Interviewer: The target is a DUF3892 domain-containing protein: MNDKAKIIKVRKNAQGDITDVMLNDGNVYSVNDAVALAKDHKIEGINVGQAKNGREYLRSNPNDIQSDNLDNLPVF

The starting antibody Fv is: VH: QVQLVQSGAEVKKPGASVKVSCKAFGYTSTGSAIHWVRQAPGQGLEWVGWILINYGLTNYAQKFQGRVTMTRDTSISTAYMELSRLRSDDTAVYYCARRLLGQNYLDIWGQGTMVTVSS VL: DIQMTQSPSSVSASVGDRVTIACRASESIEDGLNWYQQRPGKAPQLLIYAADKLESGVPSRFSGSGSGTDFTLTINSLQPEDFATYYCQQSILGSWTFGGGTKLEIK

This is the structural model for those sequences.
């Protein structure tokens, strides 16, 4: 079985930062959980960036064939 | 009634391994993570790591990297923590605790499992 | 890893007293601070999450405050059941980290 996850929706704060994601299993994950999944390469097309304050965040892979860019996903 | 029930006390010799179980009751475990937290006698709480039950993804405290393995069997709603190459300073009560996905706190704790490591 | 420093390590107080317990993070954790109560011989129980939000069923004599690096747990009008050890815990950055605990003893 392919157990690789796919982000299908995002939740953002007032600044536009992703705070939560919905994965294709129907569950809502905090960005911290999603970062852990992404570090283990469990999320399709996603890697992890680091902000100036040390916070880790989700980011789309460069040159990913899938165009499921985080900016294009539905907000919930 | 939501609860986490852990396996019984263990006595081990240095160099051995121990595997503690944590069975979930009263809720759907695939919507949660299980954290493991230990407490040496007379000491504070020490985070060991967590497992996301649905994906089986783990995140371990650096201190335990390479010695701890967390697994689960979703068919029986049970999470496991195995600690290898035991030494006397691993003597502690090991707790499992639930984190509902989308939260960042531990709302339900197991009763604890005493693991004693002595020669 | 984030260092979490609790003070005092112990405090002796009487029923009816007001007690304040401090927790300091080595880096800003915003409001990502939780408080747990552990009675002797028992598992910890969640008391406060997100710095200042009371868990369901927690008496209103408990309150939390703070953000960034400095946090406080306050217990107004201590009751006999409040004599326990209290732990702060950060859940924002990297690995989860607990403070060293504050033991609250009856005078």
């Amino acid at each position: 079985m392919n157990d690789k996850a796919k982000i299908i929706k995002v939740r953002k704060n007032a600044q536009g930062d992703i705070t939560d994601v919905m994965l294709n299993d129907g569950n809502v994950y905090s960005v911290n959980d999603a970062v852990a999944l992404a570090k283990d390469h469990k999320i399709e097309g996603i890697n992890v960036g680091q902000a100036k304050n040390g916070r880790e965040y989700l980011r789309s892979n460069p040159n990913d064939i899938q165009s499921d860019n985080l900016d294009n996903l539905p907000v919930f | 009634q939501v609860q986490l029930v852990q396996s019984g006390a263990e006595v081990k010799k240095p160099g051995a391994s121990v595997k503690v179980s944590c069975k979930a009751f009263g809720y759907t475990s695939t919507g949660s993570a299980i954290h493991w937290v230990r407490q040496a006698p007379g000491q504070g709480l020490e985070w060991v790591g967590w497992i996301l039950i649905n994906y089986g993804l783990t995140n371990y405290a650096q201190k335990f990297q390479g010695r701890v393995t967390m697994t689960r069997d979703t068919s029986i709603s049970t999470a496991y923590m195995e600690l290898s190459r035991l030494r006397s300073d691993d003597t502690a009560v090991y707790y499992c605790a639930r984190r509902l996905l989308g939260q960042n706190y531990l709302d339900i704790w197991g009763q604890g499992t005493m693991v004693t490591v002595s020669s | 890893d984030i260092q979490m420093t609790q003070s005092p390590s112990s405090v002796s107080a009487s029923v009816g007293d007001r007690v304040t317990i401090a927790c300091r993070a080595s880096e800003s954790i915003e409001d990502g601070l939780n408080w747990y109560q552990q009675r002797p011989g028992k598992a910890p129980q969640l008391l406060i999450y997100a710095a200042d939000k009371l868990e369901s069923g927690v008496p209103s004599r408990f309150s939390g405050s703070g953000s960034g690096t400095d946090f406080t747990l306050t217990i107004n009008s201590l009751q006999p059941e409040d004599f326990a050890t209290y732990y702060c815990q950060q859940s924002i950055l990297g690995s989860w980290t607990f403070g060293g605990g504050t033991k609250l003893e009856i005078k």

Every structure and effect we discuss comes from computational prediction, not measurement.

Numbering sequentially along each chain, what does VH Y55F do?

Designer: VH Tyr55, in CDR-H2, lies against the target's Ala5, Leu23, Asp25, Tyr29 and Leu37. With phenylalanine, predicted affinity rises, and this variant becomes the incumbent. The ring keeps all those contacts except Asp25, while VH Thr30 loses its backbone hydrogen bond to target Asn27. This mostly nonpolar patch probably suits a ring with no hydroxyl to accommodate.

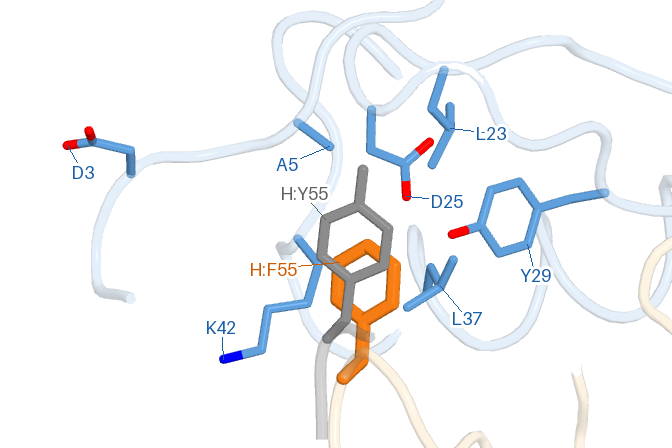
VH Y55F, with the old side chain gray, the new one orange, and target residues including Leu23, Asp25, Tyr29 and Leu37 blue. In every panel, a dashed line is a polar contact in that particular model; only those that persist from model to model count as bonds in the text.

Interviewer: What about VH R99G, in CDR-H3?

Designer: VH Arg99 forms a salt bridge with the target's Asp33. The variant ranks far lower, and it cannot be placed reliably on the target. Glycine removes the charge pairing and may also loosen the loop, and this mutation alone cannot separate those effects.

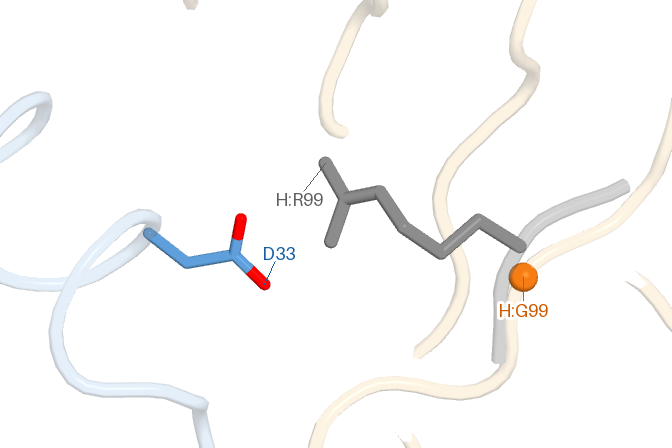
VH R99G beside target Asp33.

Interviewer: How does VH L57A fare?

Designer: VH Leu57, in CDR-H2, rests on Ala36, Leu37 and Asp40 of a target helix. Predicted affinity is about the same, so leucine stays. Alanine reaches only Leu37, and the backbone hydrogen bond between VH Gly102 and target Val28 disappears. Gains elsewhere may compensate: VH Thr30 bonds to target Asn27 again, VH Leu52 meets target Tyr29, and VH Phe55 meets target Asp25.

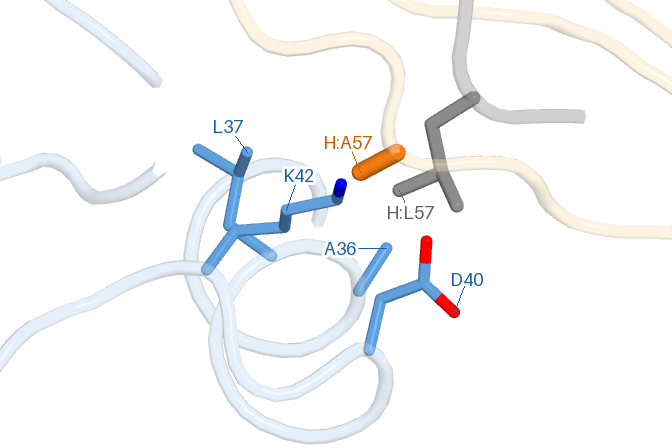
VH L57A with target Ala36, Leu37, Asp40 and Lys42.

Interviewer: And VH R99A?

Designer: Here a methyl group replaces the side chain that pairs with target Asp33. Predicted affinity falls sharply, with no dependable binding arrangement. Alanine lacks glycine's unusual flexibility, so the missing arginine side chain looks like the cause in both cases.

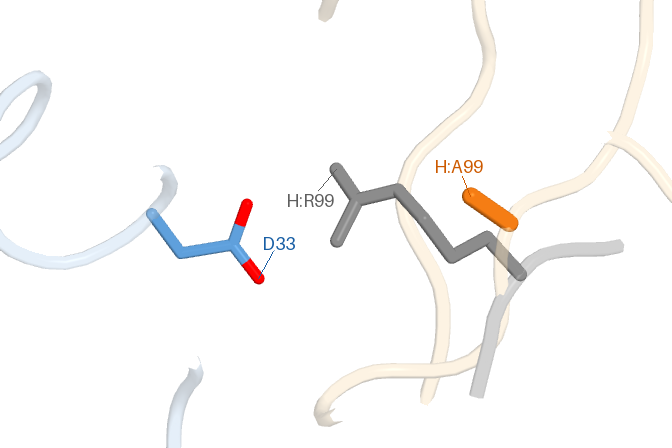
VH R99A beside target Asp33.

Interviewer: On the other chain, what happens with VL I92G?

Designer: VL Ile92, in CDR-L3, only grazes the target's Asn32 and Arg55 in the incumbent. The variant ranks about level and is not kept. Glycine retains a faint contact with Asn32 alone, which suggests that the isoleucine side chain contributes little.

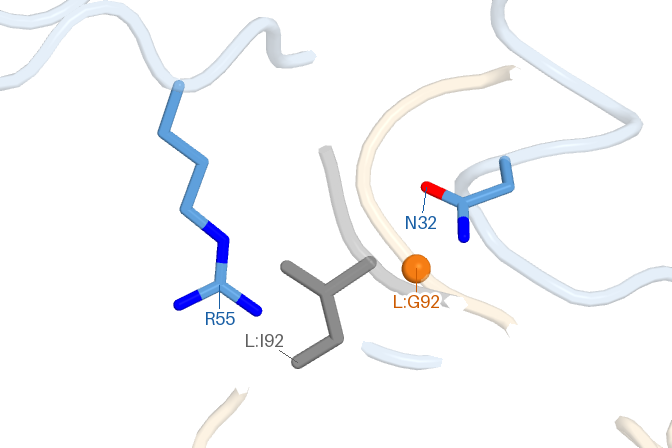
VL I92G with target Asn32 and Arg55.

Interviewer: And next door, VL S91G?

Designer: VL Ser91 makes only marginal contact with target Asn32. Predicted affinity is lower with glycine, so serine remains. The new residue's backbone hydrogen-bonds to Asn32, but VL Glu30 loses its salt bridge to target Arg55. That trade may be unfavorable, or serine may help hold the loop in shape.

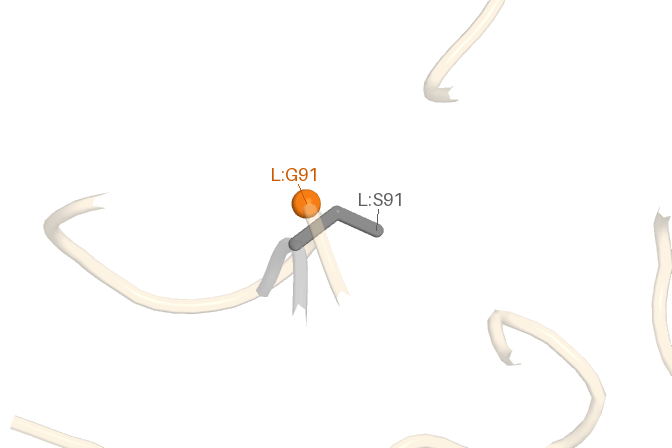
VL S91G, with no target residue near enough to be drawn.

Interviewer: What does VH R99Y give?

Designer: It swaps the arginine that bridges to target Asp33 for a large aromatic residue. This ranks far lower, and its position on the target is uncertain. Bulk and a hydrogen-bonding hydroxyl apparently cannot stand in for a positively charged group.

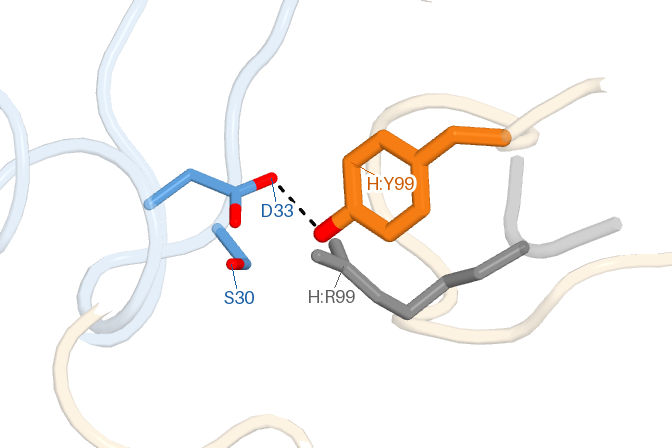
VH R99Y with target Ser30 and Asp33.

Interviewer: How about VH N104S?

Designer: VH Asn104, in CDR-H3, just brushes the target's Ser30. Predicted affinity hardly moves, and the incumbent stands. Serine makes no consistent contact with the target, so this position seems peripheral.

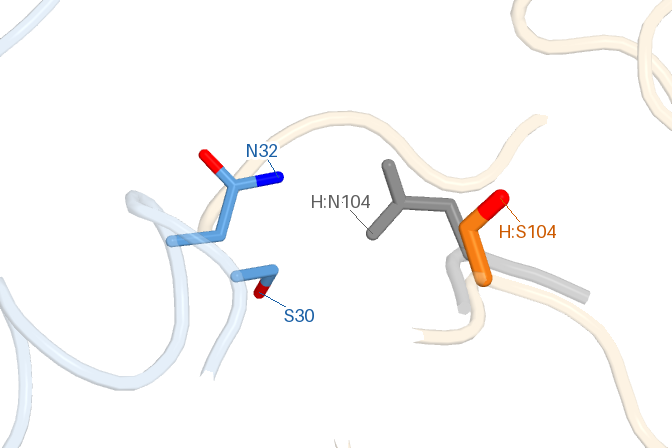
VH N104S with target Ser30 and Asn32.

Interviewer: What is the effect of VL L93D?

Designer: VL Leu93, in CDR-L3, leans on the target's Arg55. Aspartate ranks higher and joins VH Phe55 in the new incumbent. It gives up that packing and only lightly touches target Asn32, so the contacts do not explain the gain. A negative charge may suit the polar surroundings of Arg55 better than leucine does, although no salt bridge from the aspartate appears.

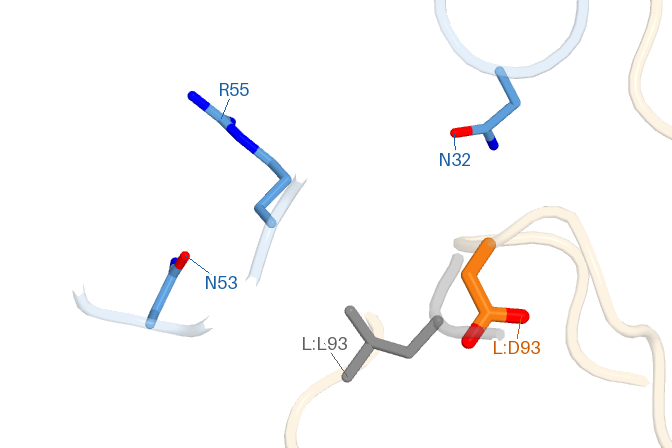
VL L93D with target Asn32, Asn53 and Arg55.

Interviewer: And VH R99Q?

Designer: Glutamine offers a fairly long, polar but neutral side chain in place of the salt bridge to target Asp33. Predicted affinity is far lower, and no trustworthy complex emerges. Glycine, alanine, tyrosine and glutamine all lack arginine's charged tip, which is the likeliest common explanation. Arginine stays.

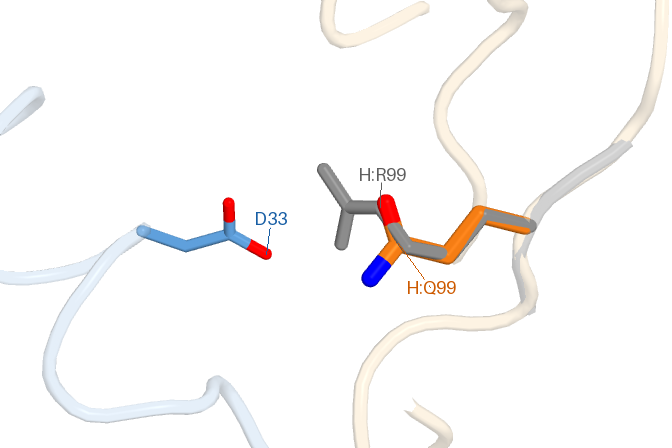
VH R99Q overlaid on the earlier design's pose, beside target Asp33.

Interviewer: What about VH L57V?

Designer: VH Leu57 still sits against the target's Ala36, Leu37 and Asp40. Predicted affinity rises with valine, which is carried forward. It keeps those contacts and adds target Lys42. Elsewhere, VH Trp50 gains packing against target Asp33, VL Glu30 hydrogen-bonds to target Asn13, and the VL Asp93 backbone bonds to target Asn32, while VH Asn54 loses its bond to target Asp25. A compact, branched side chain may let the whole Fv settle better while covering more of the helix than alanine can.

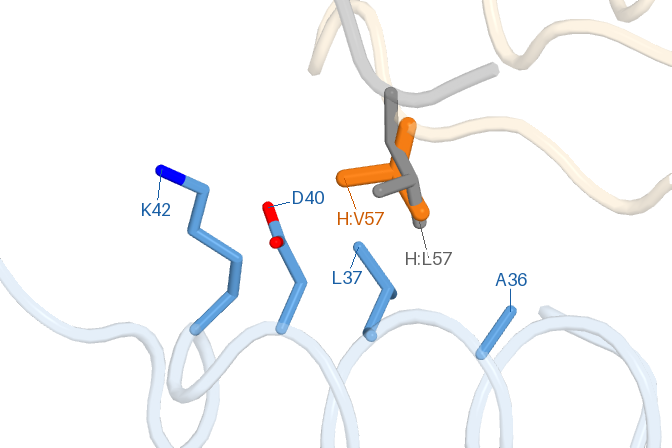
VH L57V with target Ala36, Leu37, Asp40 and Lys42.

Interviewer: How does VH G102Y compare with that incumbent?

Designer: VH Gly102, in CDR-H3, shares a backbone-to-backbone hydrogen bond with Val28 in a target strand. The variant ranks lower and is set aside. Tyrosine only skims Val28, without that bond, and VL Glu30 loses its bond to target Asn13. Having no side chain probably lets glycine bring the loop right up to the strand.

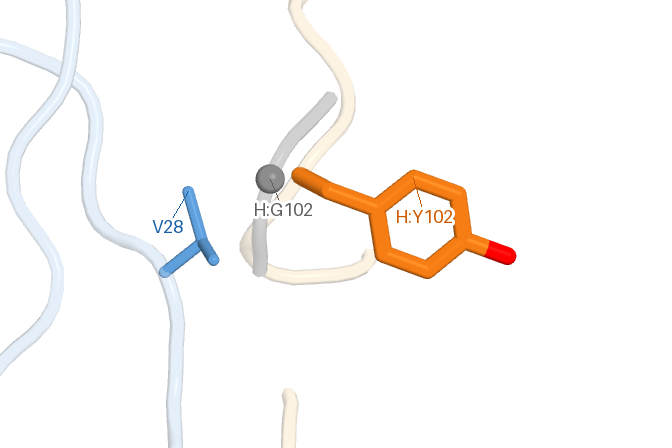
VH G102Y beside target Val28.

Interviewer: What does VL I92Y do?

Designer: In the present incumbent, VL Ile92 hydrogen-bonds to target Asn32 through its backbone. Predicted affinity is essentially unchanged, so isoleucine is retained. Tyrosine preserves the bond and adds packing against target Arg55, to no evident benefit. With glycine also neutral earlier, side-chain size seems to matter little here.

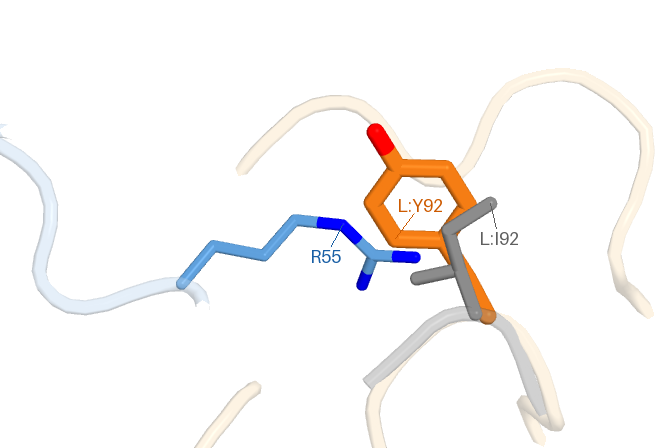
VL I92Y beside target Arg55.

Interviewer: And VH V57R?

Designer: VH Val57 nestles against the target's Ala36, Leu37, Asp40 and Lys42. Predicted affinity falls steeply with arginine, so valine stays. The modelled complex is too uncertain for new contacts to be read. Although Asp40 offers an opposite charge, arginine is probably too long for this close, partly nonpolar spot, and Lys42 may repel it.

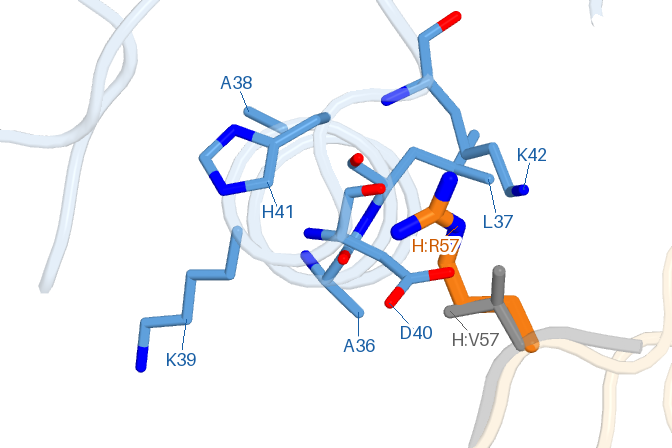
VH V57R overlaid on the earlier design's pose, with target residues Ala36 through Lys42.

Interviewer: What happens with VL S28Q?

Designer: VL Ser28, in CDR-L1, makes a backbone hydrogen bond to target Arg55. The variant ranks about the same, leaving the incumbent in place. Glutamine makes the same bond, presumably because a main-chain contact depends little on the side chain.

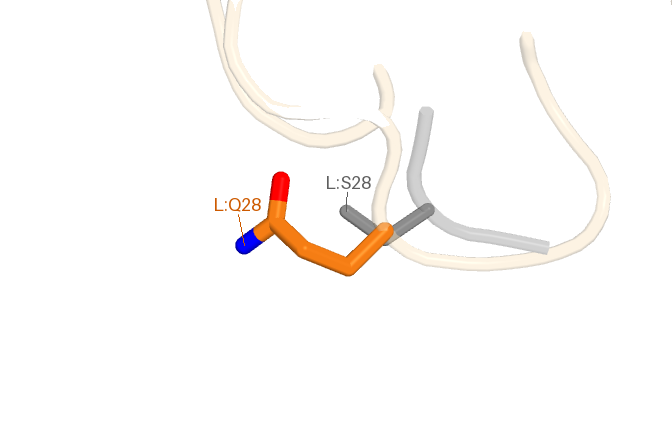
VL S28Q, with no target residue near enough to be drawn.

Interviewer: Which design ranks highest overall?

Designer: The one carrying VH Y55F, VH L57V and VL L93D. Its predicted affinity is far higher than the starting design's, and its interface is modelled with confidence. Its sequence is: VH: QVQLVQSGAEVKKPGASVKVSCKAFGYTSTGSAIHWVRQAPGQGLEWVGWILINFGVTNYAQKFQGRVTMTRDTSISTAYMELSRLRSDDTAVYYCARRLLGQNYLDIWGQGTMVTVSS VL: DIQMTQSPSSVSASVGDRVTIACRASESIEDGLNWYQQRPGKAPQLLIYAADKLESGVPSRFSGSGSGTDFTLTINSLQPEDFATYYCQQSIDGSWTFGGGTKLEIK

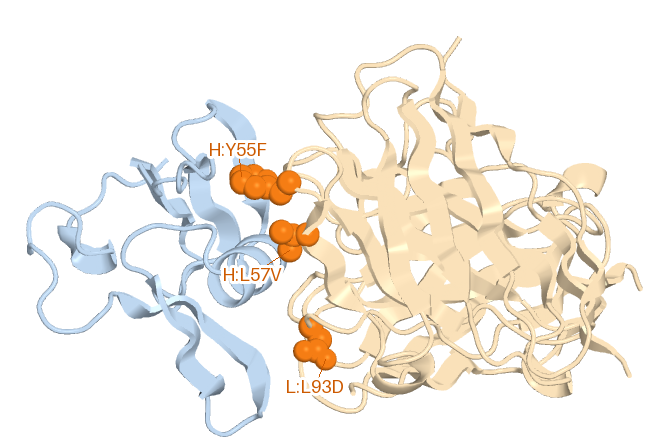
The whole final complex, with the target pale blue, the binder pale orange, and the side chains from VH Y55F, VH L57V and VL L93D as orange spheres.

Interviewer: So what does this target want from a binder?

Designer: Above all, the predictions favor arginine at VH 99, paired with the target's Asp33. They also favor a nonpolar CDR-H2 face, with phenylalanine at VH 55 over target Leu23, Tyr29 and Leu37, and compact valine at VH 57 against the helix. VH Trp50, Leu52 and Leu101 add packing in the model, though no variant tests them. Glycine is preferred at VH 102, where the backbone meets target Val28.

The VL side is more polar. VL Glu27 forms a salt bridge with target Arg55, VL Glu30 bonds to target Asn13, and the backbones of VL 92 and 93 bond to target Asn32. The predictions prefer aspartate to leucine at VL 93 and serine to glycine at VL 91, while VL 28, VL 92 and VH 104 tolerate the mutations tried. They argue against a neutral residue at VH 99, a long positive one at VH 57, and bulk at VH 102.